# Reshaping a nanobody against ribosomal protein S5

The target is bacterial 30S ribosomal protein S5, or a portion of it: MAHIEKQAGELQEKLIAVNRVSKTVKGGRIFSFTALTVVGDGNGRVGFGYGKAREVPAAIQKAMEKARRNMINVALNNGTLQHPV

The starting binder is a 122-residue nanobody: QVQLQESGGGLVQAGGSLRLSCAKSGRTDGLEFMGWFRQAPGKEREFVAAIKWSSGSTNYADSVKGRFTILRDKGMNTAYLQMNSLEPEDTAVYYCAALLSDESSGNQPAFWGQGTQVTVSS

Structure prediction before any mutation:
């Protein structure tokens, strides 16, 4: 009997906001999208991130990656990286 | 070095109001967002509100929309969280957070305050 119940122990990712950003250039406007996201590990850790891209899905993916890196980097450096005085 | 100093927490009756402040000191270049998270006993730290520093655009968790307002004073490098119509479920430690970006490295460092307790009694 295989036990595979723990695949839901992964990061929980939430999209907070998506915004369209415009810039006036010669001949018209250019649109970009920004995303703000939050990621949690279910274990009391959380990160948040901000991404920008020409398309909504890419902006969200960038924001999620940055949020994971903020949280994951803290976990990887969670040891005693402080300098003794 | 970036430091965040929170204030304004306390005990309040249900239906009441509080205003939290978070003063940021240190370097301000690359500041993208300031915001608030909260953590109730036995629960995960959750997002409450954020404000984009340049534009003033705001975002809120669904649970606080219409009751909480995030504000900024760029001259004072301070974010505020006005909390109205407080409920016992809003009881938590509230953490200020700042998100910077470093365009040259692509890093997006986050900084956290020490937290301020908000207790809402029935």

The site is a stretch of the target's β-strands carrying I16, A17, L36, V38, V46, F48, G49 and Y50, flanked by a helix bearing K66 and N70 and a loop around G42. The nanobody meets it with its three CDR loops and part of its framework. Numbering runs sequentially along each chain, not by an antibody scheme.

Every structure and binding effect here is computed, not measured. Each mutant is built on the running best and compared with it.

## L99Y

Q: The binder's L99, in CDR3, rests against target F48 and G49. Does L99Y make this a better binder?

A: No, it is predicted to be a worse one, with no reliable binding pose. A rigid aromatic ring may be hard to fit where leucine lies close to the target's strand.

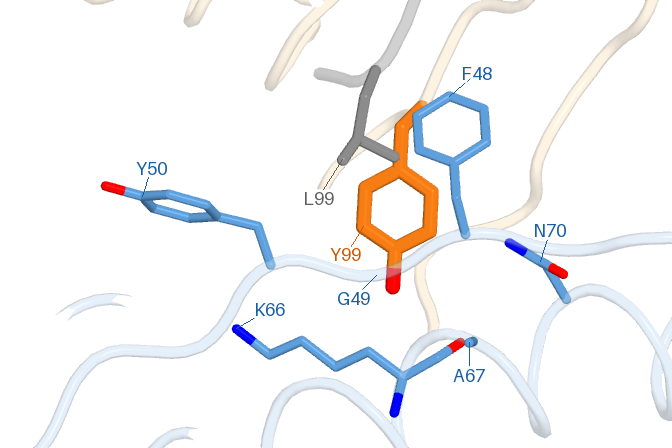
L99Y near target F48, G49 and Y50, with the old side chain gray, the new one orange and target residues blue. Here and below, any dashes link polar atoms that lie close in one sampled model; the discussion ignores those that don't recur across predictions.

## E32V

Q: In CDR1, the binder's E32 leans on target Y50. What is the impact of E32V on binding strength?

A: Predicted strength is essentially unaffected. Valine also touches Y50, while binder Q108 loses contact with target G49. The glutamate's charge seems dispensable, but the substitution is not kept.

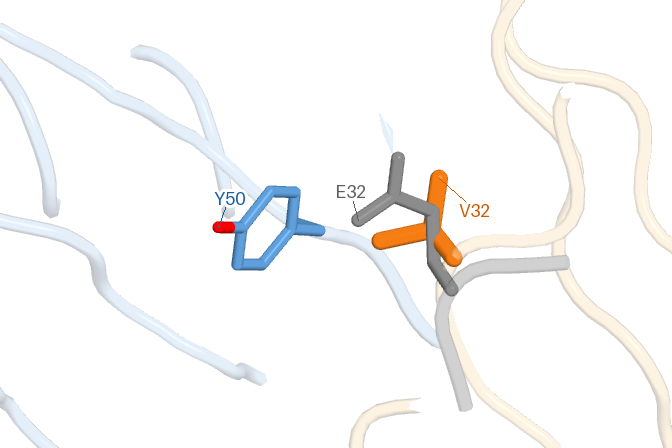
E32V beside target Y50.

## Q108R

Q: The binder's Q108, in CDR3, touches target G49, Y50 and K66. It hydrogen-bonds to Y50's backbone and, through its own backbone, to target N70. What's the call on Q108R: keep, cut or indifferent?

A: Cut; predicted binding worsens, and the complex cannot be placed with confidence. Arginine is longer and brings positive charge toward target K66 and R69, which could unsettle this polar corner.

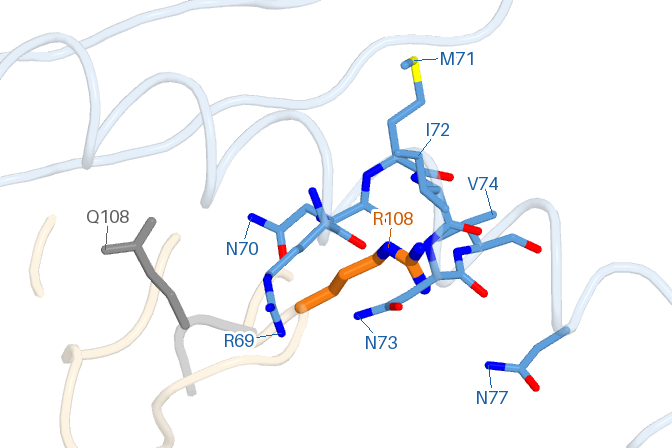
Q108R laid onto the earlier design's pose, near target R69, N70 and V74.

## F33W+A50Y

Q: The binder's F33, in CDR1, lies against target L36 and Y50, while its A50, in CDR2, only grazes L36. Does F33W+A50Y improve the binder?

A: No, it is predicted to be worse, and no dependable pose emerges. Two enlarged side chains may compete for room around L36, though neither can be blamed individually.

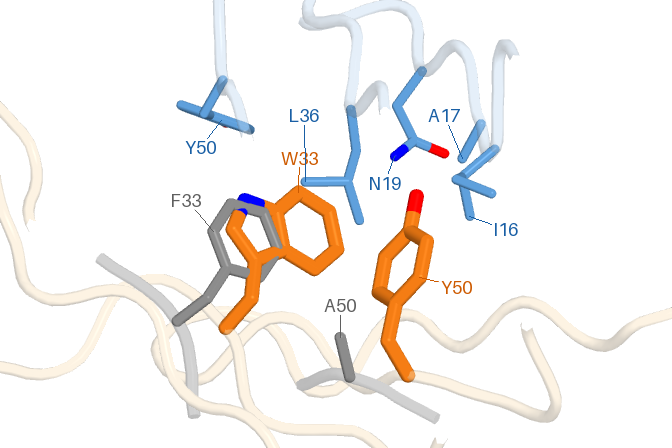
F33W+A50Y near target I16, L36 and Y50.

## E32A+A98P

Q: Binder E32 contacts target Y50, and binder A98, in CDR3, just brushes target F48. How does E32A+A98P affect binding strength?

A: Predicted strength decreases, and the pose becomes uncertain. Proline could distort the base of CDR3, or alanine could offer Y50 too little surface; this mutant cannot separate the two.

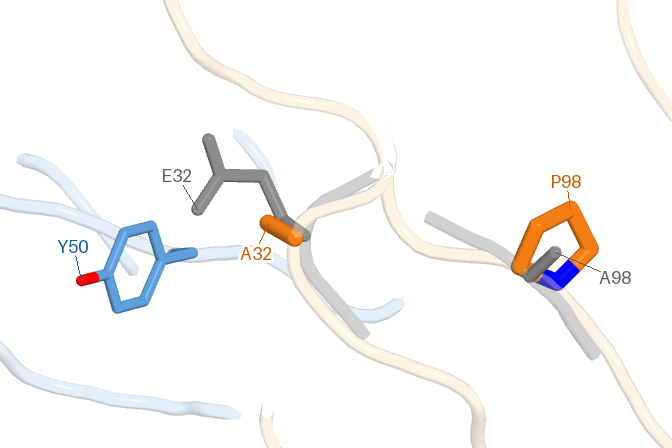
E32A+A98P laid onto the earlier design's pose, with target Y50.

## L99R

Q: Binder L99 covers target F48 and G49. Keep, cut or indifferent on L99R?

A: Cut; binding is expected to worsen, with no convincing pose. Burying a charge against this largely nonpolar patch is probably costly.

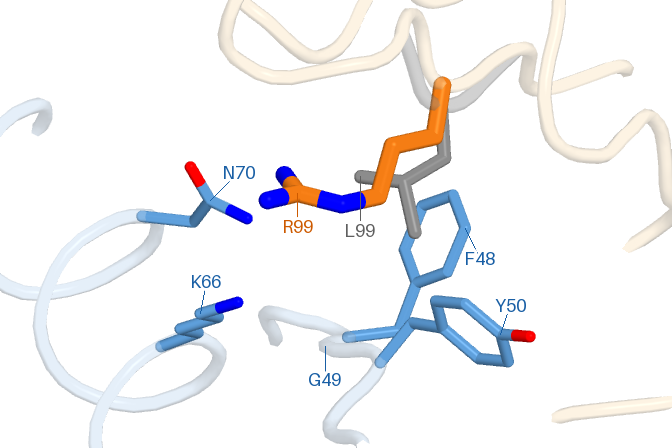
L99R laid onto the earlier design's pose, near target F48, G49 and K66.

## L99W

Q: With binder L99 still against target F48 and G49, does L99W make a better binder?

A: No, a far worse one by prediction, again lacking a trustworthy pose. Tryptophan is hydrophobic, so its failure alongside tyrosine suggests that size and shape matter here too.

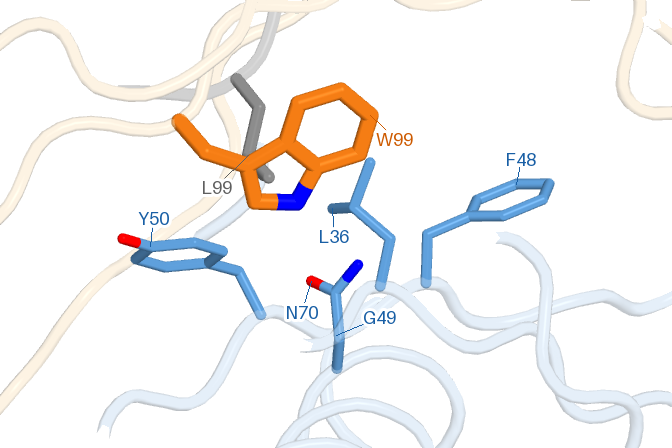
L99W near target L36, F48, G49 and Y50.

## N59F+A110N

Q: The binder's N59, in CDR2, touches target A17, and its A110, in CDR3, has only glancing contact with target F48 and N70. What does N59F+A110N do to binding strength?

A: Predicted strength increases, and this mutant becomes the running best. F59 keeps A17 and reaches target L36. N110 settles against F48 and N70 and hydrogen-bonds to F48's backbone.

Both changes make chemical sense: a ring covers nonpolar surface, and an amide pairs with a strand's backbone. Because they arrive together, neither gets sole credit.

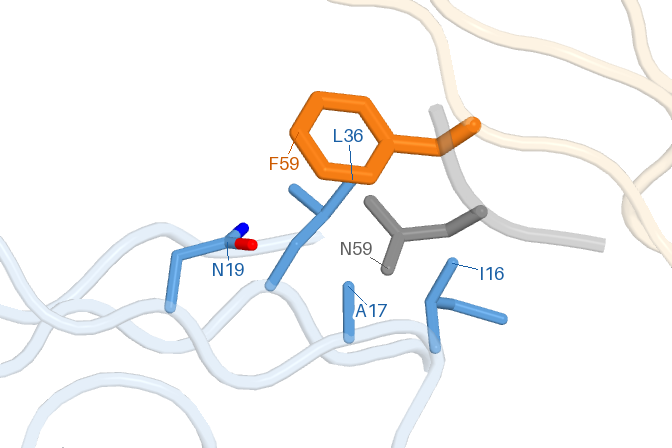
N59F near target I16, A17, N19 and L36.

## E32Y+N110A

Q: Binder E32 now only skims target Y50, while binder N110 touches target F48 and N70 and hydrogen-bonds to F48's backbone. What's the call on E32Y+N110A?

A: Cut; modelled binding worsens. Y32 meets Y50, and A110 still touches F48 and N70, but the hydrogen bond is gone. The pose shifts, and binder K52 loses Y50. That fits a useful role for N110, although the new tyrosine could also be responsible.

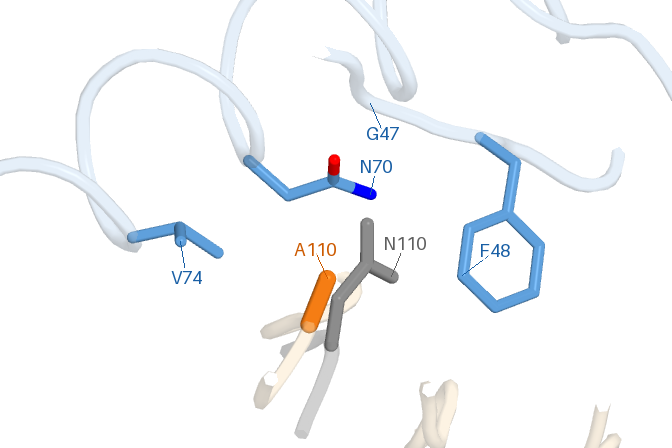
N110A near target G47, F48, N70 and V74.

## F33K

Q: The ring of binder F33 sits against target L36 and Y50. Does F33K make this a better binder?

A: No, the prediction is for a worse one. Lysine reaches both residues, but binder K52 loses its contact with Y50. A thin, charged chain probably covers this hydrophobic surface less well than a phenyl ring.

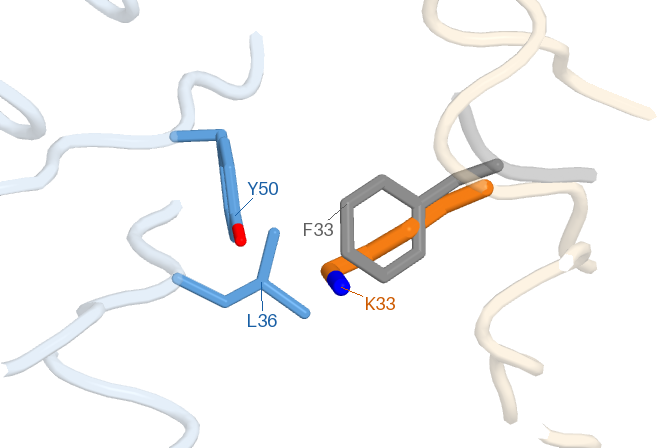
F33K beside target L36 and Y50.

## L99M

Q: Binder L99 lies over target F48 and G49. What is the impact of L99M on binding strength?

A: Computed strength increases, and L99M joins the running best. Methionine retains both contacts and extends to target Y50. Slim, flexible and uncharged, it can plausibly follow the surface in a way that tyrosine, tryptophan and arginine cannot.

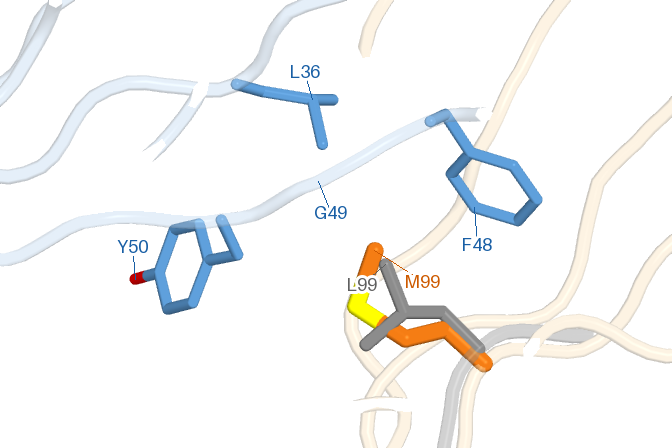
L99M near target L36, F48, G49 and Y50.

## K52F+G106W

Q: The binder's K52, in CDR2, rests on target Y50, and its G106, in CDR3, hardly reaches target K66. Keep, cut or indifferent on K52F+G106W?

A: Cut; predicted binding worsens sharply, leaving no credible pose. Either ring might crowd the interface, and replacing glycine might restrict CDR3's shape. The cause remains unresolved.

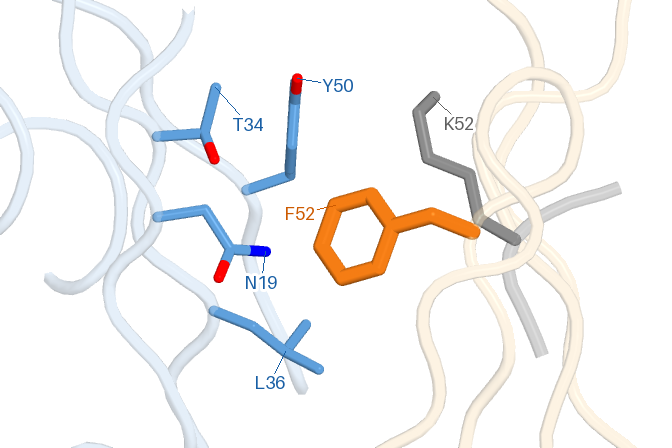
K52F near target N19, T34, L36 and Y50.

## A50L

Q: Binder A50 makes only faint contact with target L36. Does A50L improve the binder?

A: Yes, it is predicted to, and A50L enters the running best. Leucine nestles against target L36 and F48, and binder F59 gains contact with target I16. A medium-sized hydrophobic side chain appears to fill space that alanine leaves empty.

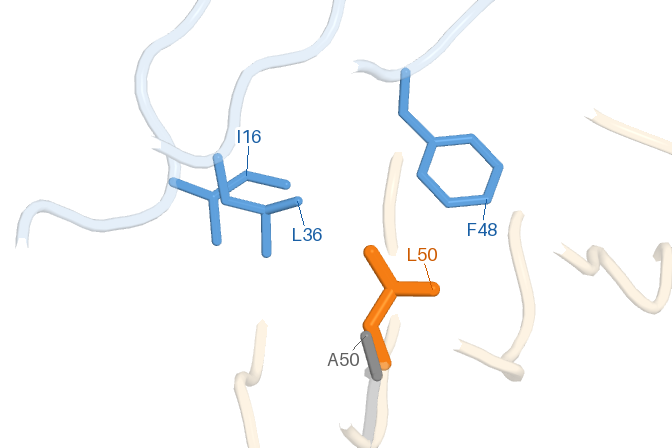
A50L near target I16, L36 and F48.

## M99L

Q: Binder M99 spans target F48, G49 and Y50. How does the reversal M99L affect binding strength?

A: Predicted strength is about the same, so methionine stays. Leucine keeps F48 and G49 but gives up Y50. With L50 in the binder, that extra reach may matter less, though the contacts do not explain why.

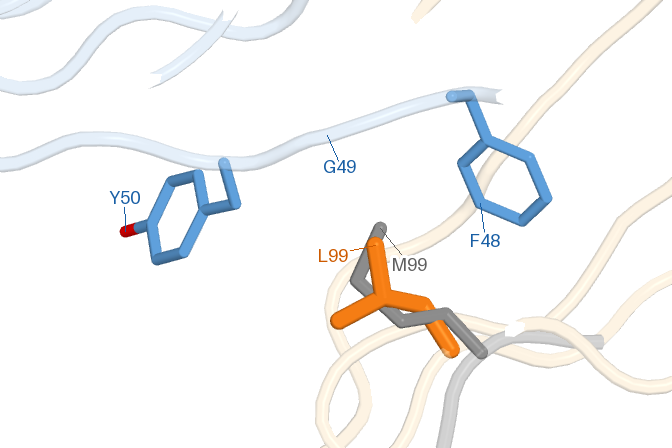
M99L beside target F48, G49 and Y50.

## F33L+L50T

Q: Binder F33 contacts target L36 and Y50, and binder L50 contacts target L36 and F48. What's the call on F33L+L50T?

A: Cut; predicted binding is far worse. L33 touches F48 in place of L36 and Y50, and T50 scarcely meets L36. In the framework, binder F37 loses target V46, while binder E44 loses target G42 and a hydrogen bond to target G44's backbone. Shrinking both side chains probably hollows out the hydrophobic center, but their shares are unknown.

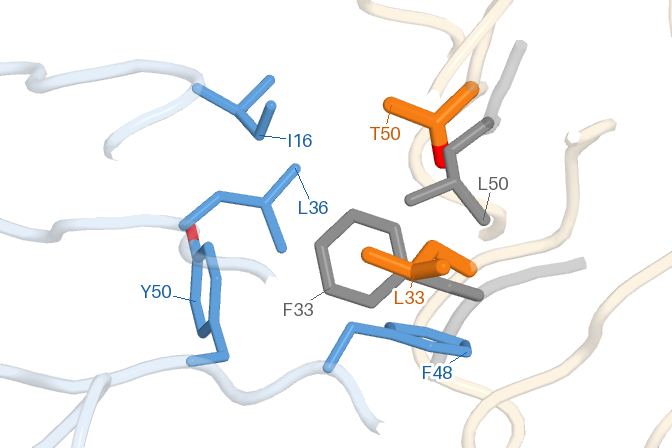
F33L+L50T near target I16, L36, F48 and Y50.

## A97K

Q: The binder's A97, at the base of CDR3, sits against target F48. Does A97K make a better binder?

A: No, a far worse one is predicted, without a reliable pose. A long, charged side chain likely has neither room nor a partner where a methyl group meets F48.

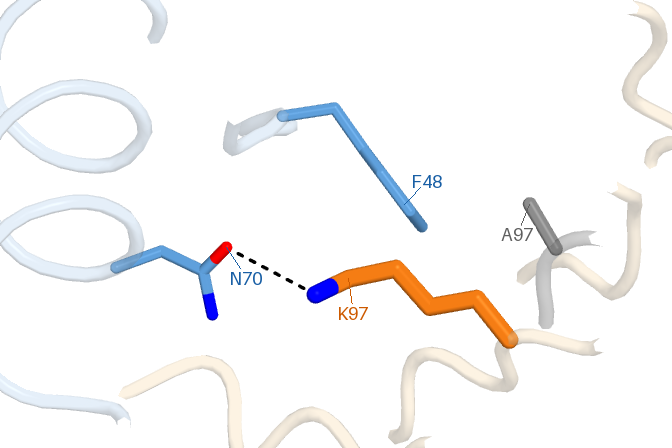
A97K near target F48 and N70.

## The resulting design

The overall best carries A50L+N59F+L99M+A110N. It is predicted to bind far better than the starting nanobody, and its interface is modelled with confidence.

Its sequence is: QVQLQESGGGLVQAGGSLRLSCAKSGRTDGLEFMGWFRQAPGKEREFVALIKWSSGSTFYADSVKGRFTILRDKGMNTAYLQMNSLEPEDTAVYYCAAMLSDESSGNQPNFWGQGTQVTVSS

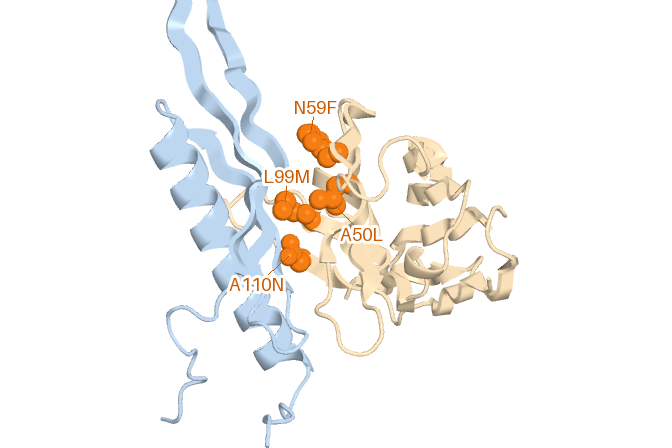
The final complex, with the target pale blue, the binder pale orange and side chains that differ from the start as orange spheres.

## What this target wants

The predictions favor close hydrophobic coverage of the target's strands. Target F48 is the hub, surrounded by binder F37, L50, A97, M99, N110 and W112. Target L36 is covered by binder F33, L50 and F59, and target Y50 by binder E32, F33, K52 and M99. Framework residues F37, F47 and W112 extend the coverage across target I16, V38, V46 and V74, although no mutant tests them.

On the binder, the favored choices are phenylalanine at 33, leucine at 50, a small alanine at 97, and methionine or leucine at 99. F59 and N110 are favored as a pair, supplying nonpolar contact and a hydrogen bond to the target's backbone. Glutamine suits 108, where it hydrogen-bonds to target K66 and, through its backbone, to N70. Position 32 tolerates valine as well as glutamate.

The predictions argue against positive charge at binder positions 33, 97, 99 and 108, and against large rings at 99. They also disfavor enlarging 33 and 50 together, shrinking them together, and the pairs E32A+A98P, E32Y+N110A and K52F+G106W. Overall, they favor filling gaps with side chains that fit, while preserving the hydrogen bonds at the edge.